Biochemist: The target is UPF0235 protein DCW68_06425 from Alphaproteobacteria: MMFTPTNNGLRFMVKLTPKGRKNALCGTISSPEGGEILKASVTAAPEDGKANEALIRLLSDSWDIPRATFCLTSGATSRLKGLFISGNPQALIGQAEGWPKISPGSKRK

The starting design is a 78-residue minibinder: SEEIEDERDFILYEAWNFFHDSLEEAAELKLSREKRRRLERLERSFEALFERYADSDDIAALRRDFATSRRAVEALLQ

Backbone model:
């Protein structure tokens, strides 16, 4: 249950590691209650604008979604980032089934 | 510890979802000017909660502050 549908899109949360070795999606952290947080790393420094911009670029490239559809809703200065993808929520949920949560060469193998 | 980080992160996850669900509910209501100002203060309180606890190990304080903010939002929307 990574994505929460809203009237105008999907909400989800990312735990971001700045100044990592590479820009990568790193899988999810799951709670016993069924919540999921996406893990990601970026090489960019932790300064708010740089790491946040790198995260949105990584997500956009990984999921083939325009950068303009992403909005940071919470956590500008926090490792936990609340994000929003604008669009029809039912259509986005269907697309999300094909979105990778682990980048090639990240946590695999 | 990893267990404390995970517990903290999921309380923050719950709080974040609660506030955004509450904002969506509030958008369907005709709030008075006073209630709109109170909601704006609660939104800032939520963002401060995220900032305060993002790297904190004090799970008990996080739970107390979230419970306080949750009750205030619920009272406003009831």
């Amino acid at each position: 249950m990574m994505f929460t549908p809203t009237n105008n899109g999907l909400r989800f949360m990312v735990k971001l590691t700045p100044k990592g070795r590479k820009n990568a999606l790193c899988g999810t952290i799951s709670s016993p209650e069924g919540g999921e947080i996406l893990k990601a790393s970026v090489t960019a420094a932790p300064e708010d604008g740089k790491a946040n911009e790198a995260l949105i670029r990584l997500l956009s490239d990984s999921w083939d979604i325009p950068r303009a559809t992403f909005c940071l809703t919470s956590g500008a200065t926090s490792r936990l980032k609340g994000l929003f993808i604008s669009g029809n929520p039912q259509a986005l949920i269907g697309q999300a089934e094909g979105w990778p949560k682990i980048s090639p060469g990240s946590k695999r193998k | 510890s990893e267990e404390i980080e995970d517990e903290r992160d999921f309380i923050l996850y719950e709080a974040w979802n609660f506030f955004h669900d509450s904002l969506e509910e509030a958008a369907e209501l005709k709030l008075s000017r006073e209630k709109r100002r109170r909601l704006e203060r609660l939104e800032r309180s939520f963002e401060a909660l995220f900032e305060r606890y993002a790297d904190s190990d004090d799970i008990a304080a996080l739970r107390r502050d979230f419970a306080t903010s949750r009750r205030a939002v619920e009272a406003l929307l009831q």

Structural biologist: All the structures and binding outcomes here are computer predictions, not measurements.

Biochemist: What happens when the binder takes F10K + N17D + E51Q + A54L?

Structural biologist: That variant is far less likely to bind, by the model, which finds no reliable placement for it. Originally, F10 in the binder's first helix lies against target I29, S30, S31 and G35 to I37, while binder N17 and E51 hydrogen-bond to target R11 and T77. Lysine may suit that partly hydrophobic patch poorly, but four simultaneous swaps obscure the cause.

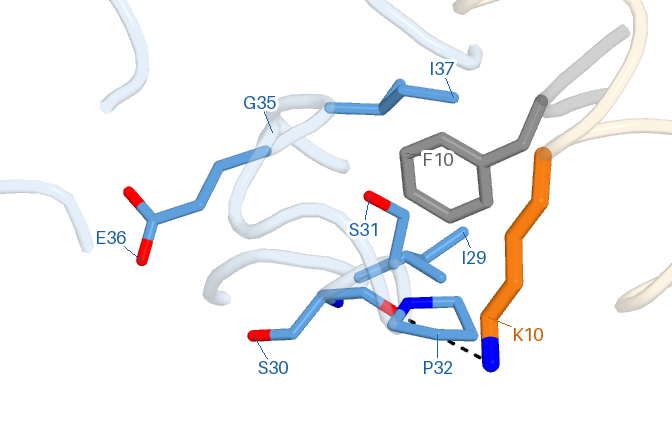
F10K, with the old side chain gray, the new one orange, and target residues including I29, S31 and I37 blue. In every panel, a dashed line is a polar contact in that particular model; some don't hold up in repeat predictions, and the text doesn't count them.

Biochemist: And W16Y + H20E + E51L?

Structural biologist: These swaps are expected to reduce affinity. Tyrosine keeps much of W16's footprint and reaches the target's L83 backbone, but loses contact with target F12 and a hydrogen bond to S74. E20 still meets target R11, and L51 touches target T77 without hydrogen bonding. The lost bonds may outweigh the new one.

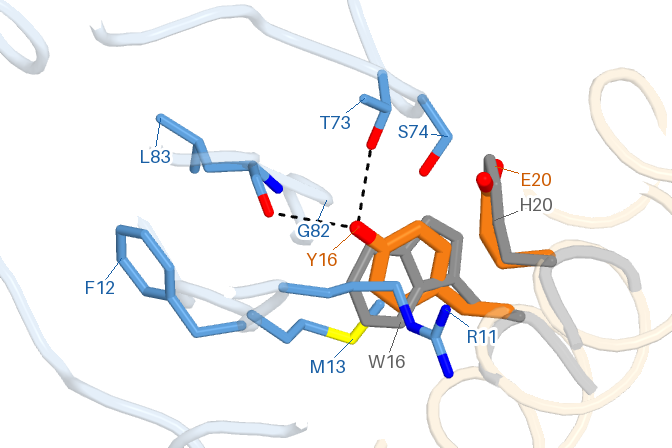
W16Y and H20E near target R11, F12, M13, S74 and L83.

Biochemist: How does D9Y + F10Q + E24L + F50I fare?

Structural biologist: Expected affinity falls sharply, with no trustworthy pose. Besides replacing F10, this removes D9's salt bridge to target K15, E24's hydrogen bonds to target N7, and the F50 ring beside target M13 and L80. Any of these could matter.

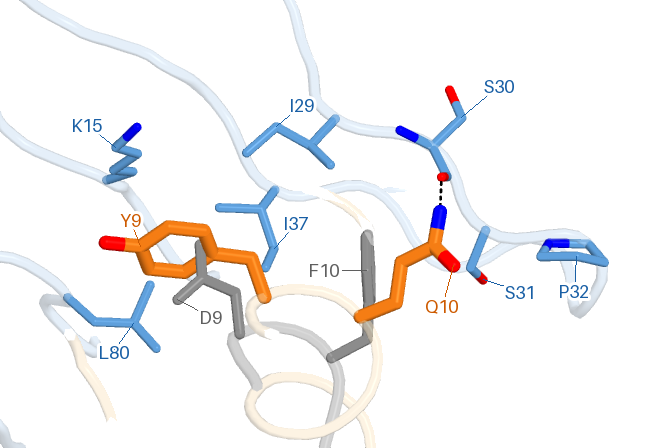
F10Q and D9Y near target K15, I29, I37 and L80.

Biochemist: What about F10N alone?

Structural biologist: By the model, it is much less likely to bind. Asparagine gives up the ring's whole patch and touches only target P32, while binder F50 loses target L80. I infer that a small polar group cannot replace the broad nonpolar face covering the target's two isoleucines.

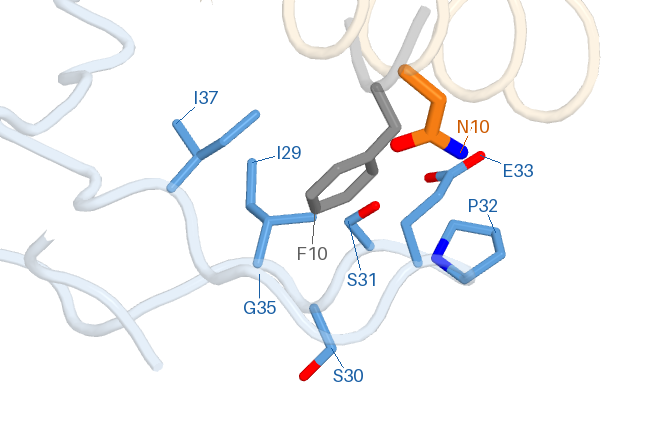
F10N beside target I29, S31, P32 and I37.

Biochemist: And E28S?

Structural biologist: Expected affinity is essentially unchanged, so we keep the starting design. E28 only grazes target N7, and serine makes no lasting contact, so there seems little to lose.

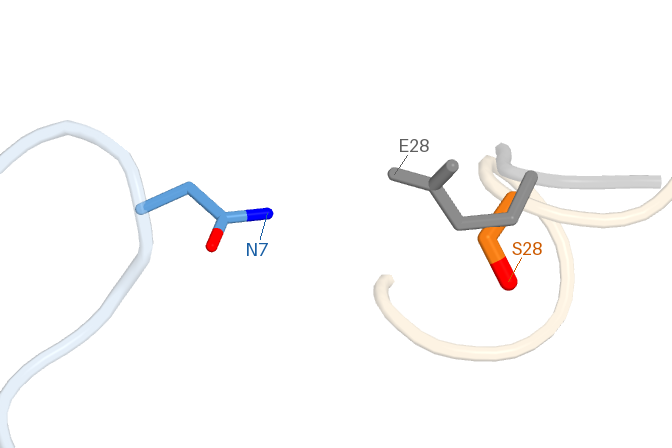
E28S near target N7.

Biochemist: What does N17Q do?

Structural biologist: It is expected to enhance affinity, and becomes the best design so far. Asparagine hydrogen-bonds to target R11, whereas glutamine bonds to both R11 and T4. Its extra methylene probably helps the amide reach both strand residues.

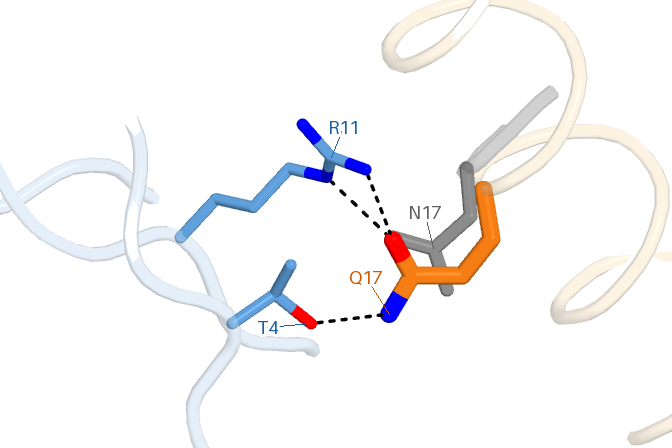
N17Q with target T4 and R11.

Biochemist: Suppose we add E47Q, in the second helix?

Structural biologist: The design is about as likely to bind, by the model, so the swap is left out. Glutamine keeps the hydrogen bond to target S74 and adds one to the T73 backbone, and binder E51 engages the target's T77 and S78 backbone. Those extra contacts bring no clear benefit.

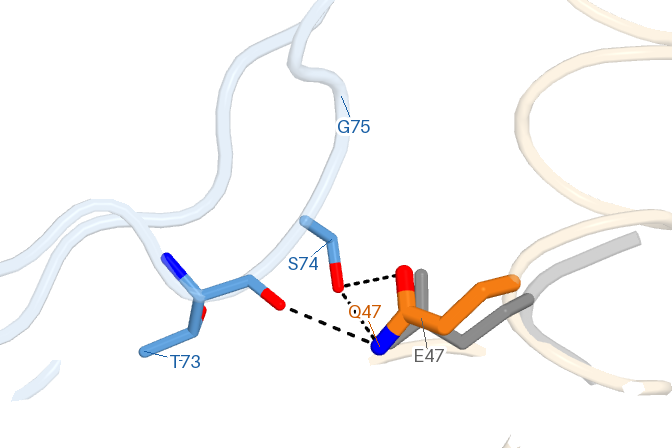
E47Q beside target T73, S74 and G75.

Biochemist: How about Y13N?

Structural biologist: A large reduction in affinity is expected, and the binder cannot be placed with confidence. Y13 sits a helical turn from F10, covering target M13, G35 and I37. Asparagine is presumably too short and polar for that surface.

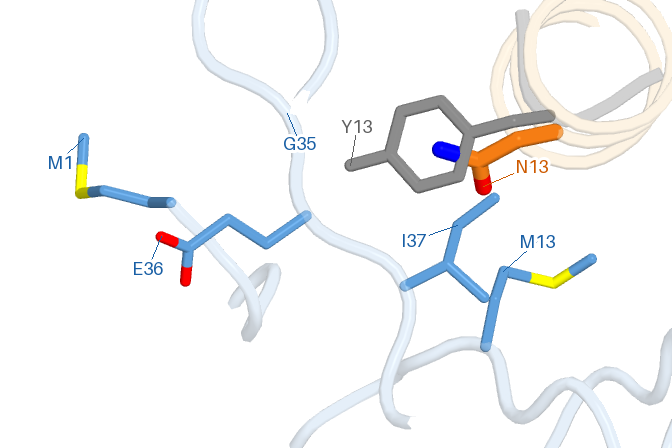
Y13N near target M13, G35 and I37.

Biochemist: And E5K + F10L + E47A + E51F?

Structural biologist: That combination is far less likely to bind, by the model, and has no dependable pose. K5 puts a positive charge where glutamate pairs with target K15, and the swaps at 47 and 51 remove hydrogen-bonding groups facing target S74 and T77. With all that changing, we cannot tell whether leucine alone could replace F10.

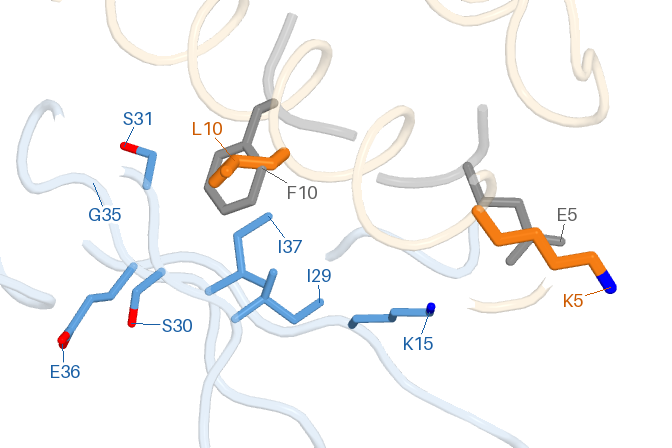
F10L and E5K near target K15, I29 and I37.

Biochemist: What comes of D6I + D9Y + Q17N + H20Q?

Structural biologist: It is expected to reduce affinity substantially. I6 and Y9 both settle against target I29, and Q20 still touches target R11. However, Y9 cannot form the salt bridge to target K15, and N17 loses target T4. The added nonpolar contact apparently fails to repay the polar losses, though no swap is isolated.

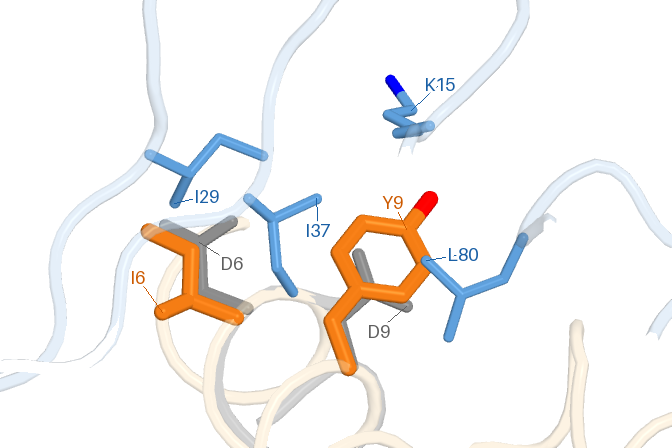
D9Y and D6I near target K15, I29 and L80.

Biochemist: And D6R + H20G + E47Q?

Structural biologist: This variant is more likely to bind, by the model, and all three swaps carry forward. Where D6 only brushes target I29, arginine hydrogen-bonds to the target's S30 backbone. Q47 again engages target T73 and S74. Glycine gives up most of histidine's contact with target R11, while binder Q17's backbone gains a bond to it, perhaps because there is more room. E47Q alone makes little difference, so the other swaps or the combination probably account for the gain.

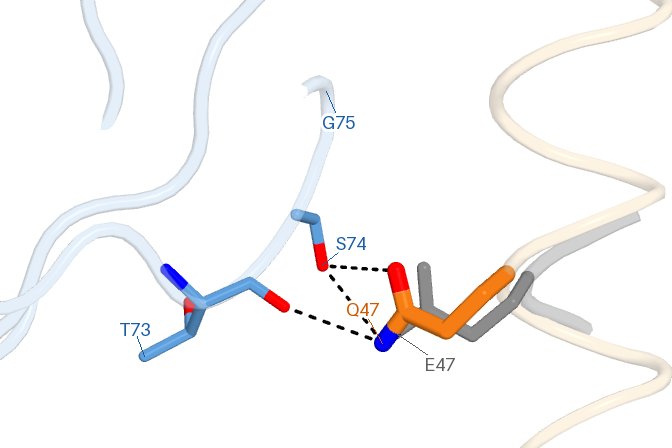
E47Q with target T73, S74 and G75.

Biochemist: What about F19I + A48R + S69I + V73L?

Structural biologist: Together they are expected to enhance affinity, giving a new best design so far. These positions, spread over all three binder helices, make no persistent target contact before or after. Binder E28 gains a hydrogen bond to target N7, but the contacts don't really explain the result. An effect on helix packing is possible.

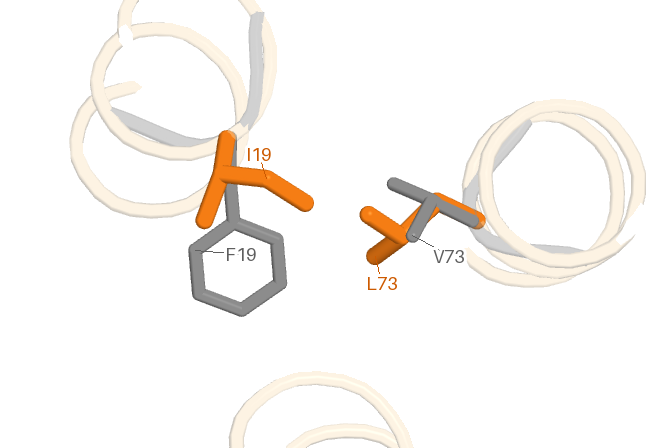
F19I and V73L, with no target residue close enough to draw.

Biochemist: How does F10W + E14I + G20D + E28D do?

Structural biologist: By the model, binding becomes much less likely, and no convincing complex emerges. Tryptophan might be too bulky for F10's site. Yet the variant also changes E14 near target E33, adds a side chain beside target R11 and shortens E28 opposite target N7, so the cause stays open.

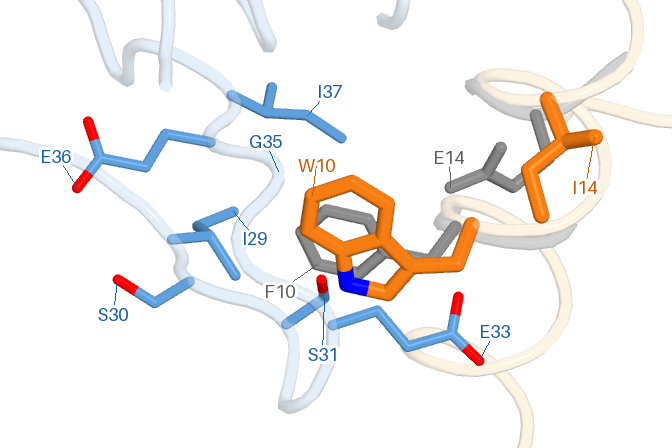
F10W and E14I near target I29, E33 and I37.

Biochemist: And Q17I?

Structural biologist: That swap is expected to reduce affinity greatly. Isoleucine touches target T4, but all of glutamine's hydrogen bonds to T4 and R11 disappear, and binder D9 loses target L80. This site seems to need a polar partner.

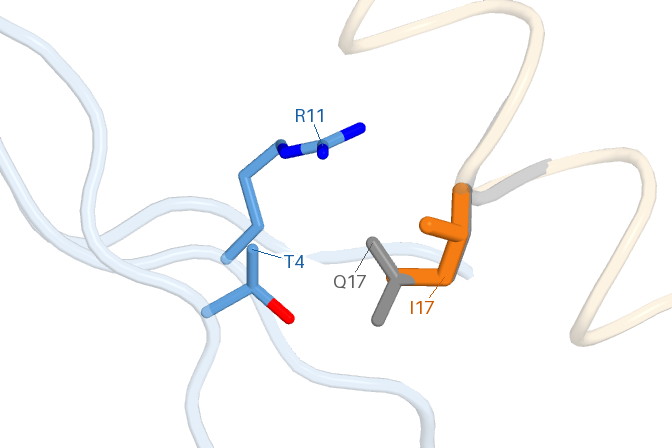
Q17I beside target T4 and R11.

Biochemist: What happens with W16F + Q17N + F50A?

Structural biologist: The variant is less likely to bind, by the model. F16 retains contact with target R11, F12, M13 and G82, and this time N17 keeps glutamine's hydrogen bonds. Alanine abandons F50's contacts with target M13, S74, G75 and L80, and binder Q47 loses its bond to S74. I suspect the missing ring at 50, though it isn't tested alone.

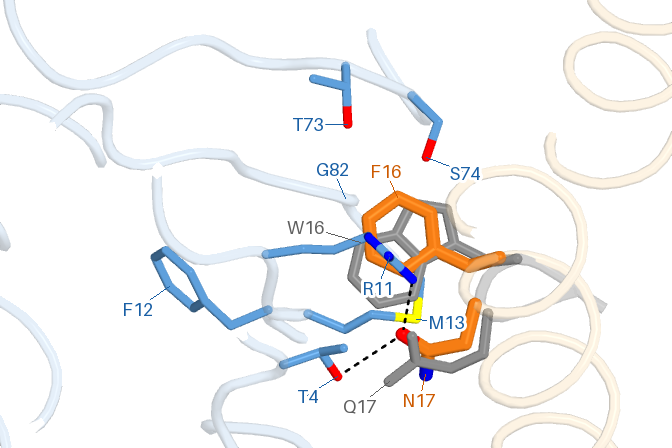
W16F and Q17N near target T4, R11, F12 and M13.

Biochemist: And E24P?

Structural biologist: Expected affinity drops steeply. E24 rests against target T6 and hydrogen-bonds to N7's side chain and backbone, while proline holds neither residue. Binder D21's salt bridge to target R11 and E28's bond to N7 also vanish. Proline lacks a backbone NH and may distort the helix, which would explain the wider damage.

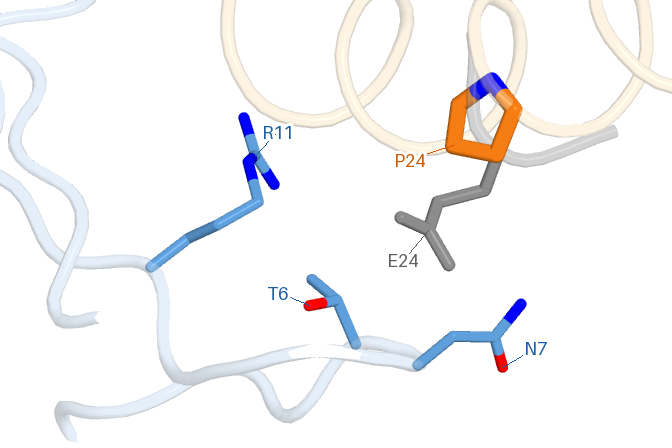
E24P near target T6, N7 and R11.

Biochemist: What about Q17K?

Structural biologist: It is expected to reduce affinity. Lysine only skims target T4 and R11, losing glutamine's bonds. Like isoleucine, it cannot accept a side-chain hydrogen bond from arginine, and its charge may also repel R11.

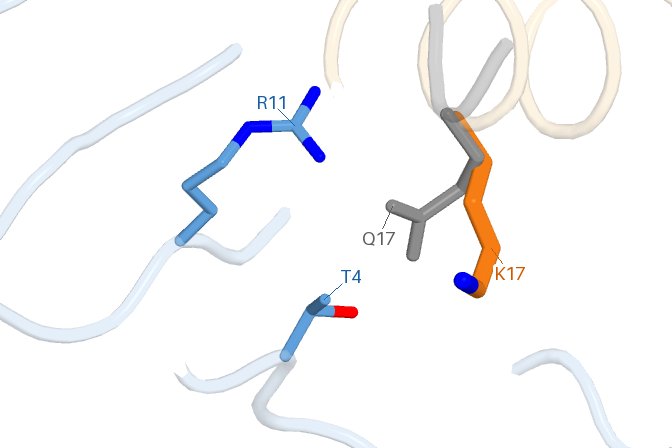
Q17K beside target T4 and R11.

Biochemist: And A61I + A67E + L73V?

Structural biologist: The model finds it roughly as likely to bind, so these swaps are not kept. All lie in the third helix, without stable target contact either way. Binder E28's bond to target N7 goes too, suggesting that neither it nor L73 is essential.

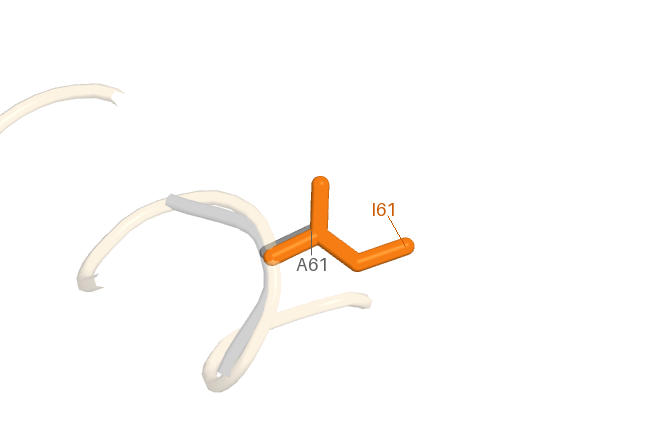
A61I, with no target residue near enough to show.

Biochemist: How does F10T + W16G + Q17S + Q47N fare?

Structural biologist: It is far less likely to bind, by the model, which offers no credible pose. Two aromatic rings go, and shorter side chains replace the glutamines that reach target T4, R11, T73 and S74. The losses probably compound.

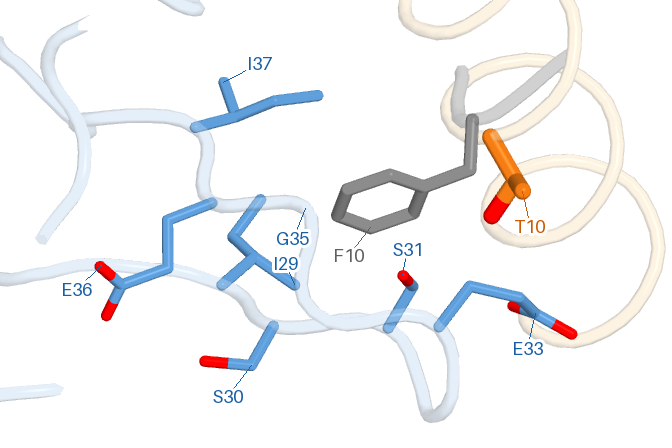
F10T, with the variant laid onto the earlier design's pose, near target I29, S31 and I37.

Biochemist: Which design comes out best overall?

Structural biologist: The one carrying D6R + N17Q + F19I + H20G + E47Q + A48R + S69I + V73L. It has a confidently modelled interface and is expected to enhance affinity greatly over the start: SEEIERERDFILYEAWQFIGDSLEEAAELKLSREKRRRLERLERSFQRLFERYADSDDIAALRRDFATIRRALEALLQ

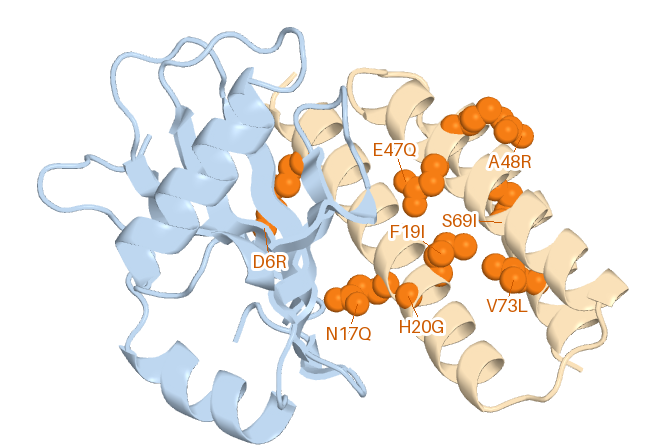
The whole final complex, with the target pale blue, the binder pale orange and side chains that differ from the start as orange spheres.

Biochemist: So what does this target want from a binder?

Structural biologist: The predictions favor aromatic side chains across its strands: binder F10 and Y13 over target I29, I37 and M13, W16 over R11 to M13, and F50 against M13 and L80. Single swaps support F10 and Y13, while the case for W16 and F50 rests on combinations.

Around them, the model prefers a neutral amide at binder position 17, ideally glutamine, bonding to target T4 and R11, and glutamate at 24 for target N7. The best design also pairs its D9, D21 and D55 with target K15, R11 and R79, and uses R6, Q47 and E51 to bond to target backbone, though their individual value is unproven.

The predictions argue against small polar residues at binder positions 10 and 13, isoleucine or lysine at 17, and proline at 24. Extra contacts alone do not guarantee better predicted binding.